The surface that the binder covered was a patchwork of helices and connecting loops, with charged and polar side chains beside a short hydrophobic stretch. It belonged to an archaeal core-binding (CB) domain-containing protein, and the binder was an antibody Fv. All structures and binding changes described here were computational predictions, not experimental observations.

Target sequence: MLDLHRYGAKYESGKRFVLNSSLSQHNKDLILKFDQHMQLIGVGKPRIMKYFDKITRLGIWLNKDFEQATKEDIEKVVISIHQRIDLAKATKIDYNIILKRFYKWLLGHEEEYPRQVKWLKTLG

Starting antibody: VH: QVQLQQPGAELVKPGASVKLSCKASGYVRRKNYAHWVKQRPGRGLEWIGRIYAGHDLIKYNEKFKSKATLTVDKPSSTAYMQLSSLTSEDSAVYYCARGGTDYPIGMQYWGQGTTLTVSS VL: QAVVTQESALTTSPGETVTLTCRSSTGAVKNNDYVNWVQEKPDHLFTGLIGGTDERFPGVPARFSGSLIGDKAALTITGAQTEDEAIYFCALTLGSNSVFGGGTKLTVL

Backbone model:
């Protein structure tokens, strides 16, 4: 009936996934700052958990500090994701949405997306 | 056009602290990094660190971690570097460099530098 | 402890093509080392030229180009002009730190 305990446990597990990953401490700290931002603007824990998983994977694939990634770096990662036959179309779109939201928070100005992700399509 | 304004000179005594400023003017609406760079004659350029307004993203060269403190005042578009416990080794020209709208982490724009003299 | 190495001096003539290089002690220079090229003219006038290996900043003349050549970063000036006489620094982002090379004094005779 009540699954609130399960969401709390899954959120903490997702947070541990970030902390135990091969990411640099710098990138781990950035993801945790983004977590705080998401909570402050009212994003629910189930969505934050999804962000933990996907941003961690993106960071591993980028293999550099998030704010140092160029448009070309992100293009290479996105192309690699879209070429995977084991990922659903919805999952590929989710990566684009998450990239745009994360980089808007990280590098964006007001409501504008930064050059690094502005080109990404998020059609649902 | 973006211009970075720094004071031309600062004269301070050993043991004191100083806060160097770098004010951006012109069109500066995007989040970008402010870099600080030390230049001594015959010693080239040394990167001190960078600070990104808005997200508490600060990185220091390990050599300068205990010497320099970087801050930003967003309303005035001014970056600051405080240097503490000054010695003659701190006498140098200090530059700020900032990114632009499309390359926020780059060293696109440079100030004229502040000549810091530490003398008794 | 990383060291970034540049030629100390190069001489060219107006109209010629000259290439300046930037080597890292930690290994081959890669695109994700975020190479910056910076020009210093007399009276400590610093101007950014190139970021991210080959991205020319707005307003920088088209004769300046950046690239990776072998294990080094390179700045090529195609058709050098007398006003290009300057000191050129590269900076590499190695991990979280940026490291400057010693600078190349370019003389245009």
């Amino acid at each position: 009936m009540l699954d609130l305990h399960r969401y709390g446990a899954k959120y903490e597990s997702g947070k541990r996934f970030v902390l135990n990953s091969s990411l640099s401490q710098h990138n781990k700290d950035l993801i945790l700052k983004f977590d705080q931002h998401m909570q402050l603007i009212g994003v629910g824990k189930p969505r934050i958990m999804k962000y933990f998983d996907k941003i961690t994977r993106l960071g591993i694939w980028l293999n550099k500090d998030f704010e140092q990634a160029t448009k070309e770096d992100i293009e290479k990662v996105v192309i690699s994701i879209h070429q995977r036959i084991d990922l659903a179309k919805a999952t590929k779109i989710d990566y684009n949405i998450i990239l745009k939201r994360f980089y808007k928070w990280l590098l964006g100005h007001e409501e504008e997306y930064p050059r690094q992700v502005k080109w990404l399509k998020t059609l649902g | 056009q973006v211009q970075l304004q720094q004071p031309g000179a600062e004269l301070v005594k050993p043991g004191a602290s100083v806060k160097l400023s770098c004010k951006a003017s012109g069109y500066v609406r995007r989040k970008n990094y402010a870099h600080w760079v030390k230049q001594r004659p015959g010693r080239g350029l040394e990167w001190i660190g960078r600070i990104y307004a808005g997200h508490d993203l600060i990185k220091y060269n390990e050599k300068f971690k205990s010497k320099a403190t970087l801050t930003v005042d967003k309303p005035s578009s001014t970056a600051y570097m405080q240097l503490s416990s000054l010695t003659s080794e701190d006498s140098a020209v200090y530059y700020c460099a900032r990114g632009g709208t499309d390359y926020p982490i780059g060293m696109q724009y440079w100030g004229q530098g502040t000549t810091l003299t530490v003398s008794s | 402890q990383a060291v970034v190495t540049q030629e100390s001096a190069l001489t060219t003539s107006p109209g010629e093509t000259v290439t300046l290089t930037c080597r890292s002690s930690t290994g081959a220079v890669k695109n994700n080392d975020y190479v910056n090229w910076v020009q210093e003219k007399p009276d400590h006038l610093f101007t950014g030229l190139i970021g991210g290996t080959d991205e020319r900043f707005p307003g920088v003349p088209a004769r300046f180009s950046g690239s990776l050549i072998g294990d080094k970063a390179a700045l090529t000036i195609t058709g050098a002009q007398t006003e290009d006489e300057a000191i050129y620094f590269c900076a590499l982002t190695l991990g979280s730190n940026s490291v400057f090379g010693g600078g190349t004094k370019l003389t245009v005779l």

Numbering ran sequentially along each chain. Antibody residues are marked heavy-chain or light-chain, and unmarked residues are the target's. Each variant was compared with the reference, the best design up to that point.

## Heavy-chain R29S

The first substitution shortened an arginine in CDR-H1. The starting antibody had no reliable pose, so its contacts were unknown. R29S was predicted to reduce affinity. The variant could not be placed confidently either, leaving no structural explanation.

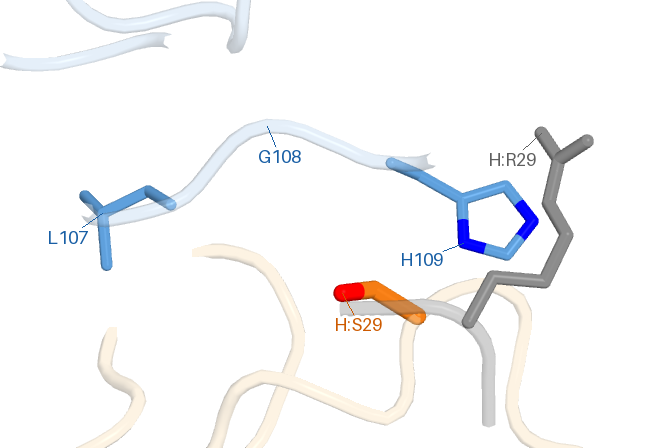
Heavy-chain R29S beside target L107, G108 and H109, with the old side chain gray, the new one orange and target residues blue. Only one of the repeated predictions is pictured each time, with dashes for its possible hydrogen bonds; the text goes by what most predictions agree on, which may be fewer bonds.

## Heavy-chain R30N

The neighboring arginine, also without known partners, became a neutral amide. In modelled binding, this variant underperformed the reference. Its pose remained uncertain, so no contact could be blamed.

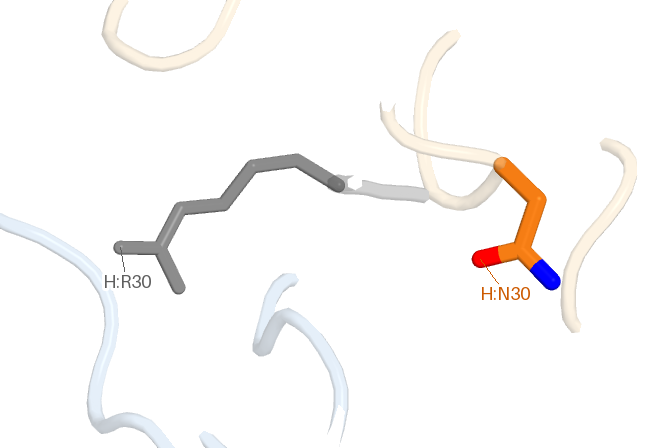
Heavy-chain R30N, with no target residue near enough to draw.

## Heavy-chain Y52R

In CDR-H2, a tyrosine with unresolved contacts gave way to a flexible, positive side chain. The variant was predicted to associate less readily than the reference. Again, no dependable pose emerged to explain why.

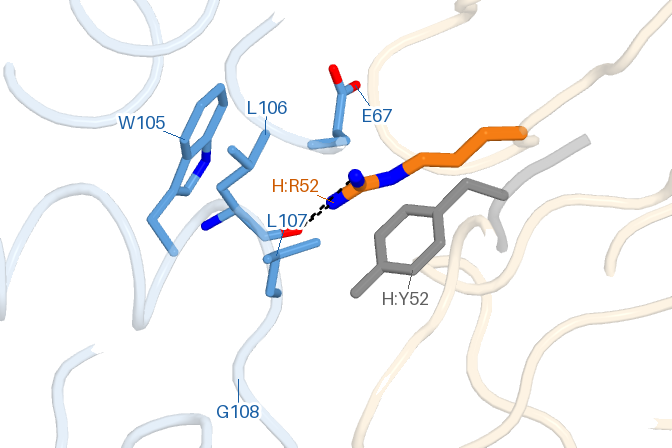
Heavy-chain Y52R with target E67 and W105 through G108.

## Light-chain Y34H

A CDR-L1 tyrosine, its contacts likewise unknown, became histidine. Predicted affinity improved, and this variant became the reference. A credible pose appeared, with the histidine hydrogen-bonding to D65 and resting against D65 and Q68. The smaller ring, able to donate or accept hydrogen bonds, probably suited this polar patch.

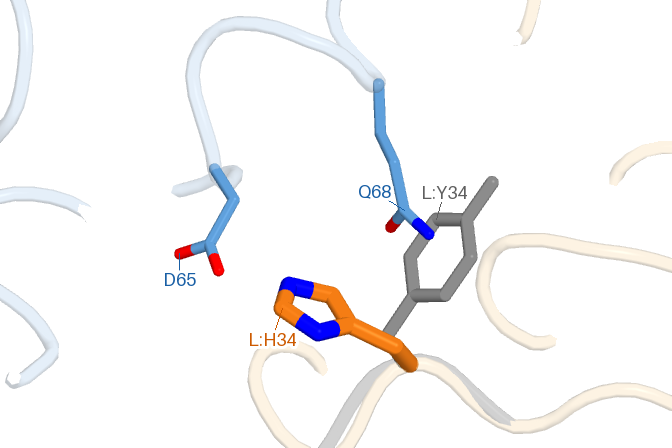
Light-chain Y34H with target D65 and Q68.

## Heavy-chain Y33F

This substitution removed the hydroxyl from a CDR-H1 tyrosine that lay against E67 and hydrogen-bonded to it. It was a predicted upgrade to binding and was carried forward.

Phenylalanine kept the packing, and the pose shifted. Heavy-chain H55 gained hydrogen bonds to the W105 and L106 backbone, and heavy-chain Y52 met L107. Other contacts disappeared, including the salt bridge from heavy-chain K59 to D29. Giving up the hydroxyl may have let the antibody settle more favorably.

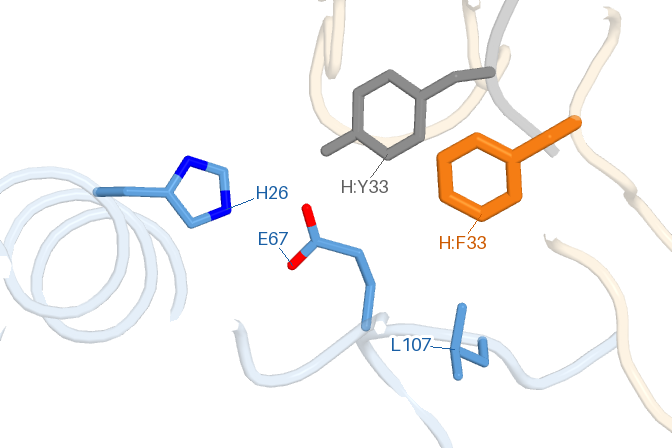
Heavy-chain Y33F with target H26, E67 and L107.

## Heavy-chain D102N with light-chain S96N

Heavy-chain D102, in CDR-H3, had packed against R115 and formed a salt bridge with it, while light-chain S96, in CDR-L3, had no steady partner. Replacing both with asparagine enhanced predicted affinity, and both entered the reference.

Heavy-chain N102 still lay against R115, and its backbone hydrogen-bonded to Q116. Light-chain N96 made no lasting contact, and heavy-chain Y52 left L107. The salt bridge seemed dispensable, but neither substitution could be credited alone.

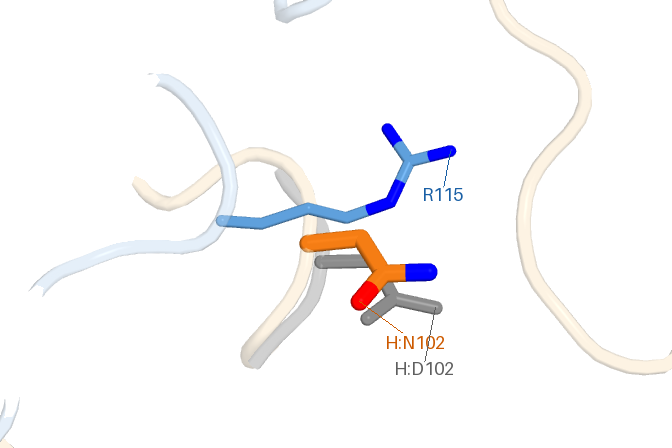
Heavy-chain D102N with target R115.

## Heavy-chain G54K/light-chain N32S

Heavy-chain G54, in CDR-H2, had no stable contact. Light-chain N32, in CDR-L1, hydrogen-bonded to the N63 backbone and leaned on K64. With both replaced, computed binding fell short of the reference.

The lysine bonded to the backbone of W105 and G108, but the serine only grazed N63, and heavy-chain Y103 lost a hydrogen bond to Q68. These losses may have outweighed the gains, although either substitution could have been responsible.

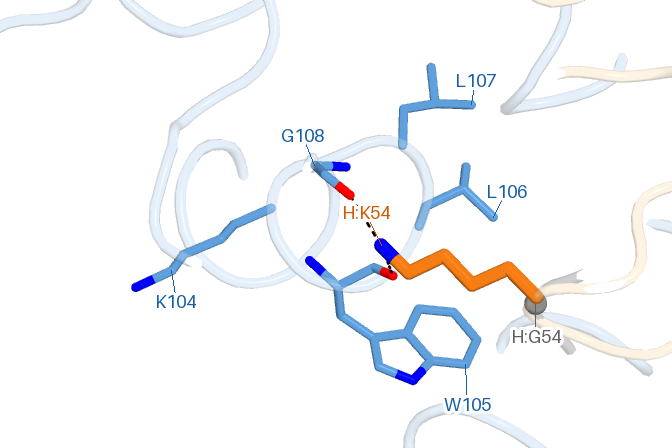
Heavy-chain G54K with target K104 through G108.

## Heavy-chain A34M/G54K

Here the same lysine was paired with methionine in CDR-H1, and neither original residue had touched the target consistently. The variant was expected to bind less readily than the reference.

Methionine found no partner, while lysine hydrogen-bonded to the backbone of K104, W105 and G108. These contacts did not explain the decline. Losing glycine's flexibility might have hurt both lysine variants, but G54K was never tested alone.

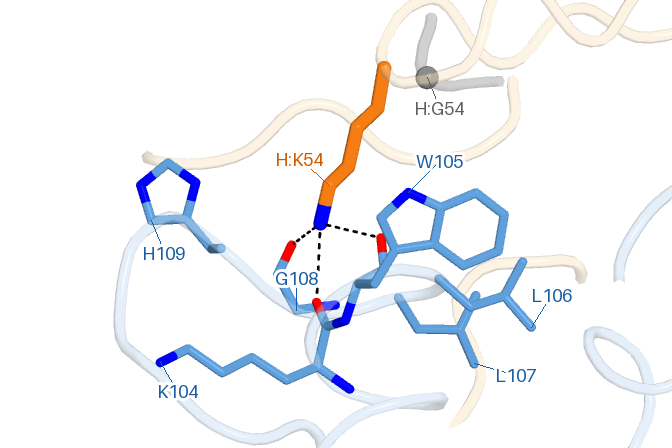
Heavy-chain G54K with target K104 through H109.

## Heavy-chain F33V

The phenylalanine lying against E67 became a small, branched valine. Predicted affinity was severely compromised. Valine made no steady contact and the pose moved, separating heavy-chain R30 from H109 and breaking the hydrogen bonds from heavy-chain Y103 to Q68. Together with Y33F, this suggested that the position needed a ring's reach, and that hydrophobicity alone was insufficient.

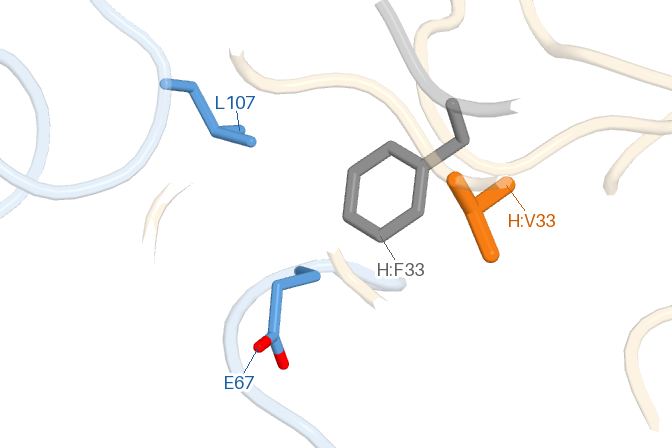
Heavy-chain F33V with target E67 and L107.

## Light-chain N31K

This CDR-L1 asparagine had hydrogen-bonded to D73. Lysine in its place was a large downgrade to predicted binding. It formed a salt bridge with E72 but also approached the positive K76. Heavy-chain Y103 lost its bond to the Q68 backbone, and heavy-chain I105 left E67. Repulsion and extra length probably cost more than the new ion pair returned.

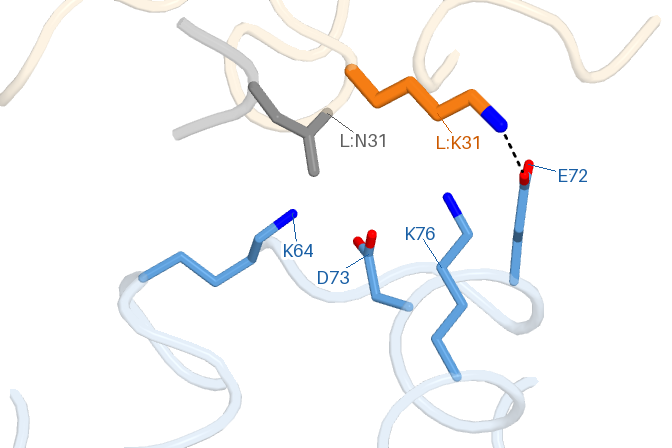
Light-chain N31K with target K64, E72, D73 and K76.

## Light-chain T93G

A CDR-L3 threonine that only brushed Q68 became glycine. The change lowered predicted affinity. Glycine had no steady target contact, but losing so light a touch explained little. The loop may also have become floppier.

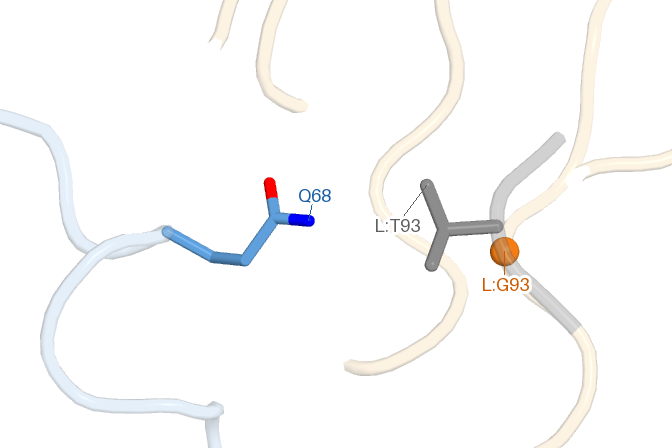
Light-chain T93G with target Q68.

## Heavy-chain R29F

In the reference, this arginine hydrogen-bonded to H109 through its own backbone. With phenylalanine there, modelled binding lagged far behind.

The ring found no partner, and the pose shifted. Heavy-chain R30 and K31 gained salt bridges to E111, but heavy-chain N102 and Y103 lost their hydrogen bonds to Q116 and Q68. The new charge pairs apparently could not compensate for dislodging CDR-H3.

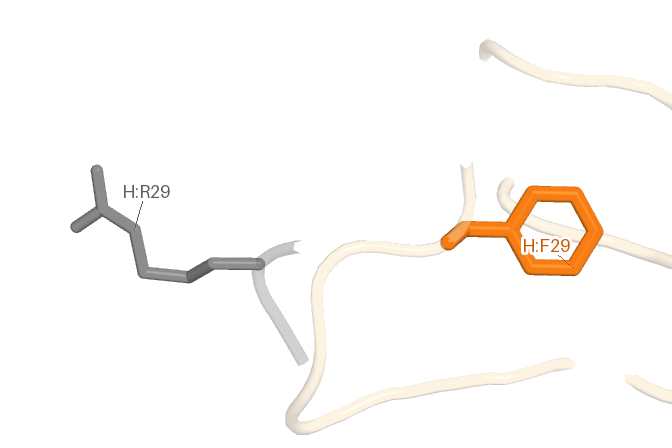
Heavy-chain R29F, with no target residue within drawing range.

## Heavy-chain R29S on the current reference

Serine was tried again, now replacing an arginine with a defined backbone bond to H109. The variant was predicted to associate less readily. Serine both hydrogen-bonded to H109 and packed against it, but heavy-chain R30 lost its contact there. Since every replacement had fared worse, arginine may have helped position the loop.

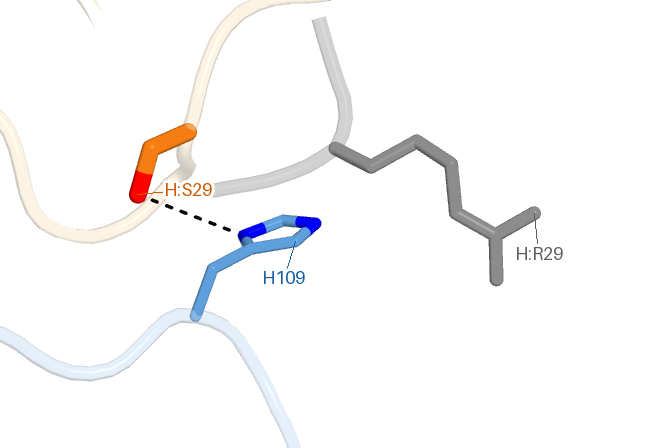
Heavy-chain R29S with target H109.

## Light-chain G52T

A CDR-L2 glycine that skimmed K64 and T70 became threonine. Predicted affinity dropped sharply. Threonine made only glancing contact with R115. Heavy-chain R50 gained a salt bridge to E67, but heavy-chain Y103 lost its hold on T70 and the Q68 backbone, and light-chain N31 lost D73. There was probably too little room for a branched side chain.

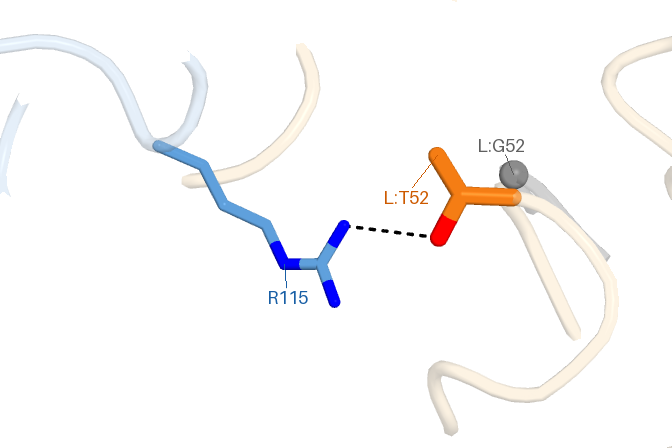
Light-chain G52T with target R115.

## What the target favored

The best design combined heavy-chain Y33F/D102N with light-chain Y34H/S96N. Its predicted binding far exceeded that of the start, although its interface was modelled with only moderate confidence.

Final antibody: VH: QVQLQQPGAELVKPGASVKLSCKASGYVRRKNFAHWVKQRPGRGLEWIGRIYAGHDLIKYNEKFKSKATLTVDKPSSTAYMQLSSLTSEDSAVYYCARGGTNYPIGMQYWGQGTTLTVSS VL: QAVVTQESALTTSPGETVTLTCRSSTGAVKNNDHVNWVQEKPDHLFTGLIGGTDERFPGVPARFSGSLIGDKAALTITGAQTEDEAIYFCALTLGNNSVFGGGTKLTVL

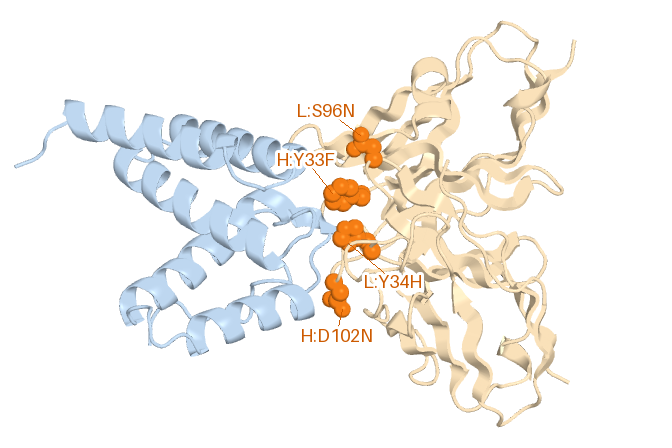
The final complex, with the target pale blue, the antibody pale orange and the substituted side chains as orange spheres.

The predictions favored rings along the stretch from K64 to T70: phenylalanine at heavy-chain 33 against E67, histidine at light-chain 34 against K64 and Q68, and heavy-chain Y103 on Q68 and T70. That tyrosine was never substituted, but it lost hydrogen bonding to Q68 in every variant with a large predicted decline.

Around this center, the models favored neutral amides at light-chain 31 for D73 and, less certainly, at light-chain 32 for N63 and heavy-chain 102 beside R115 and Q116. Arginines at heavy-chain 29 and 30 met H109, while heavy-chain Y52 and H55 bonded to the backbone at L106.

The predictions argued against shrinking heavy-chain 33 to valine, stripping the side chain from light-chain T93, adding bulk at light-chain G52 or placing lysine near K76. Above all, they disfavored new salt bridges that came at the expense of CDR-H3's hold on Q68.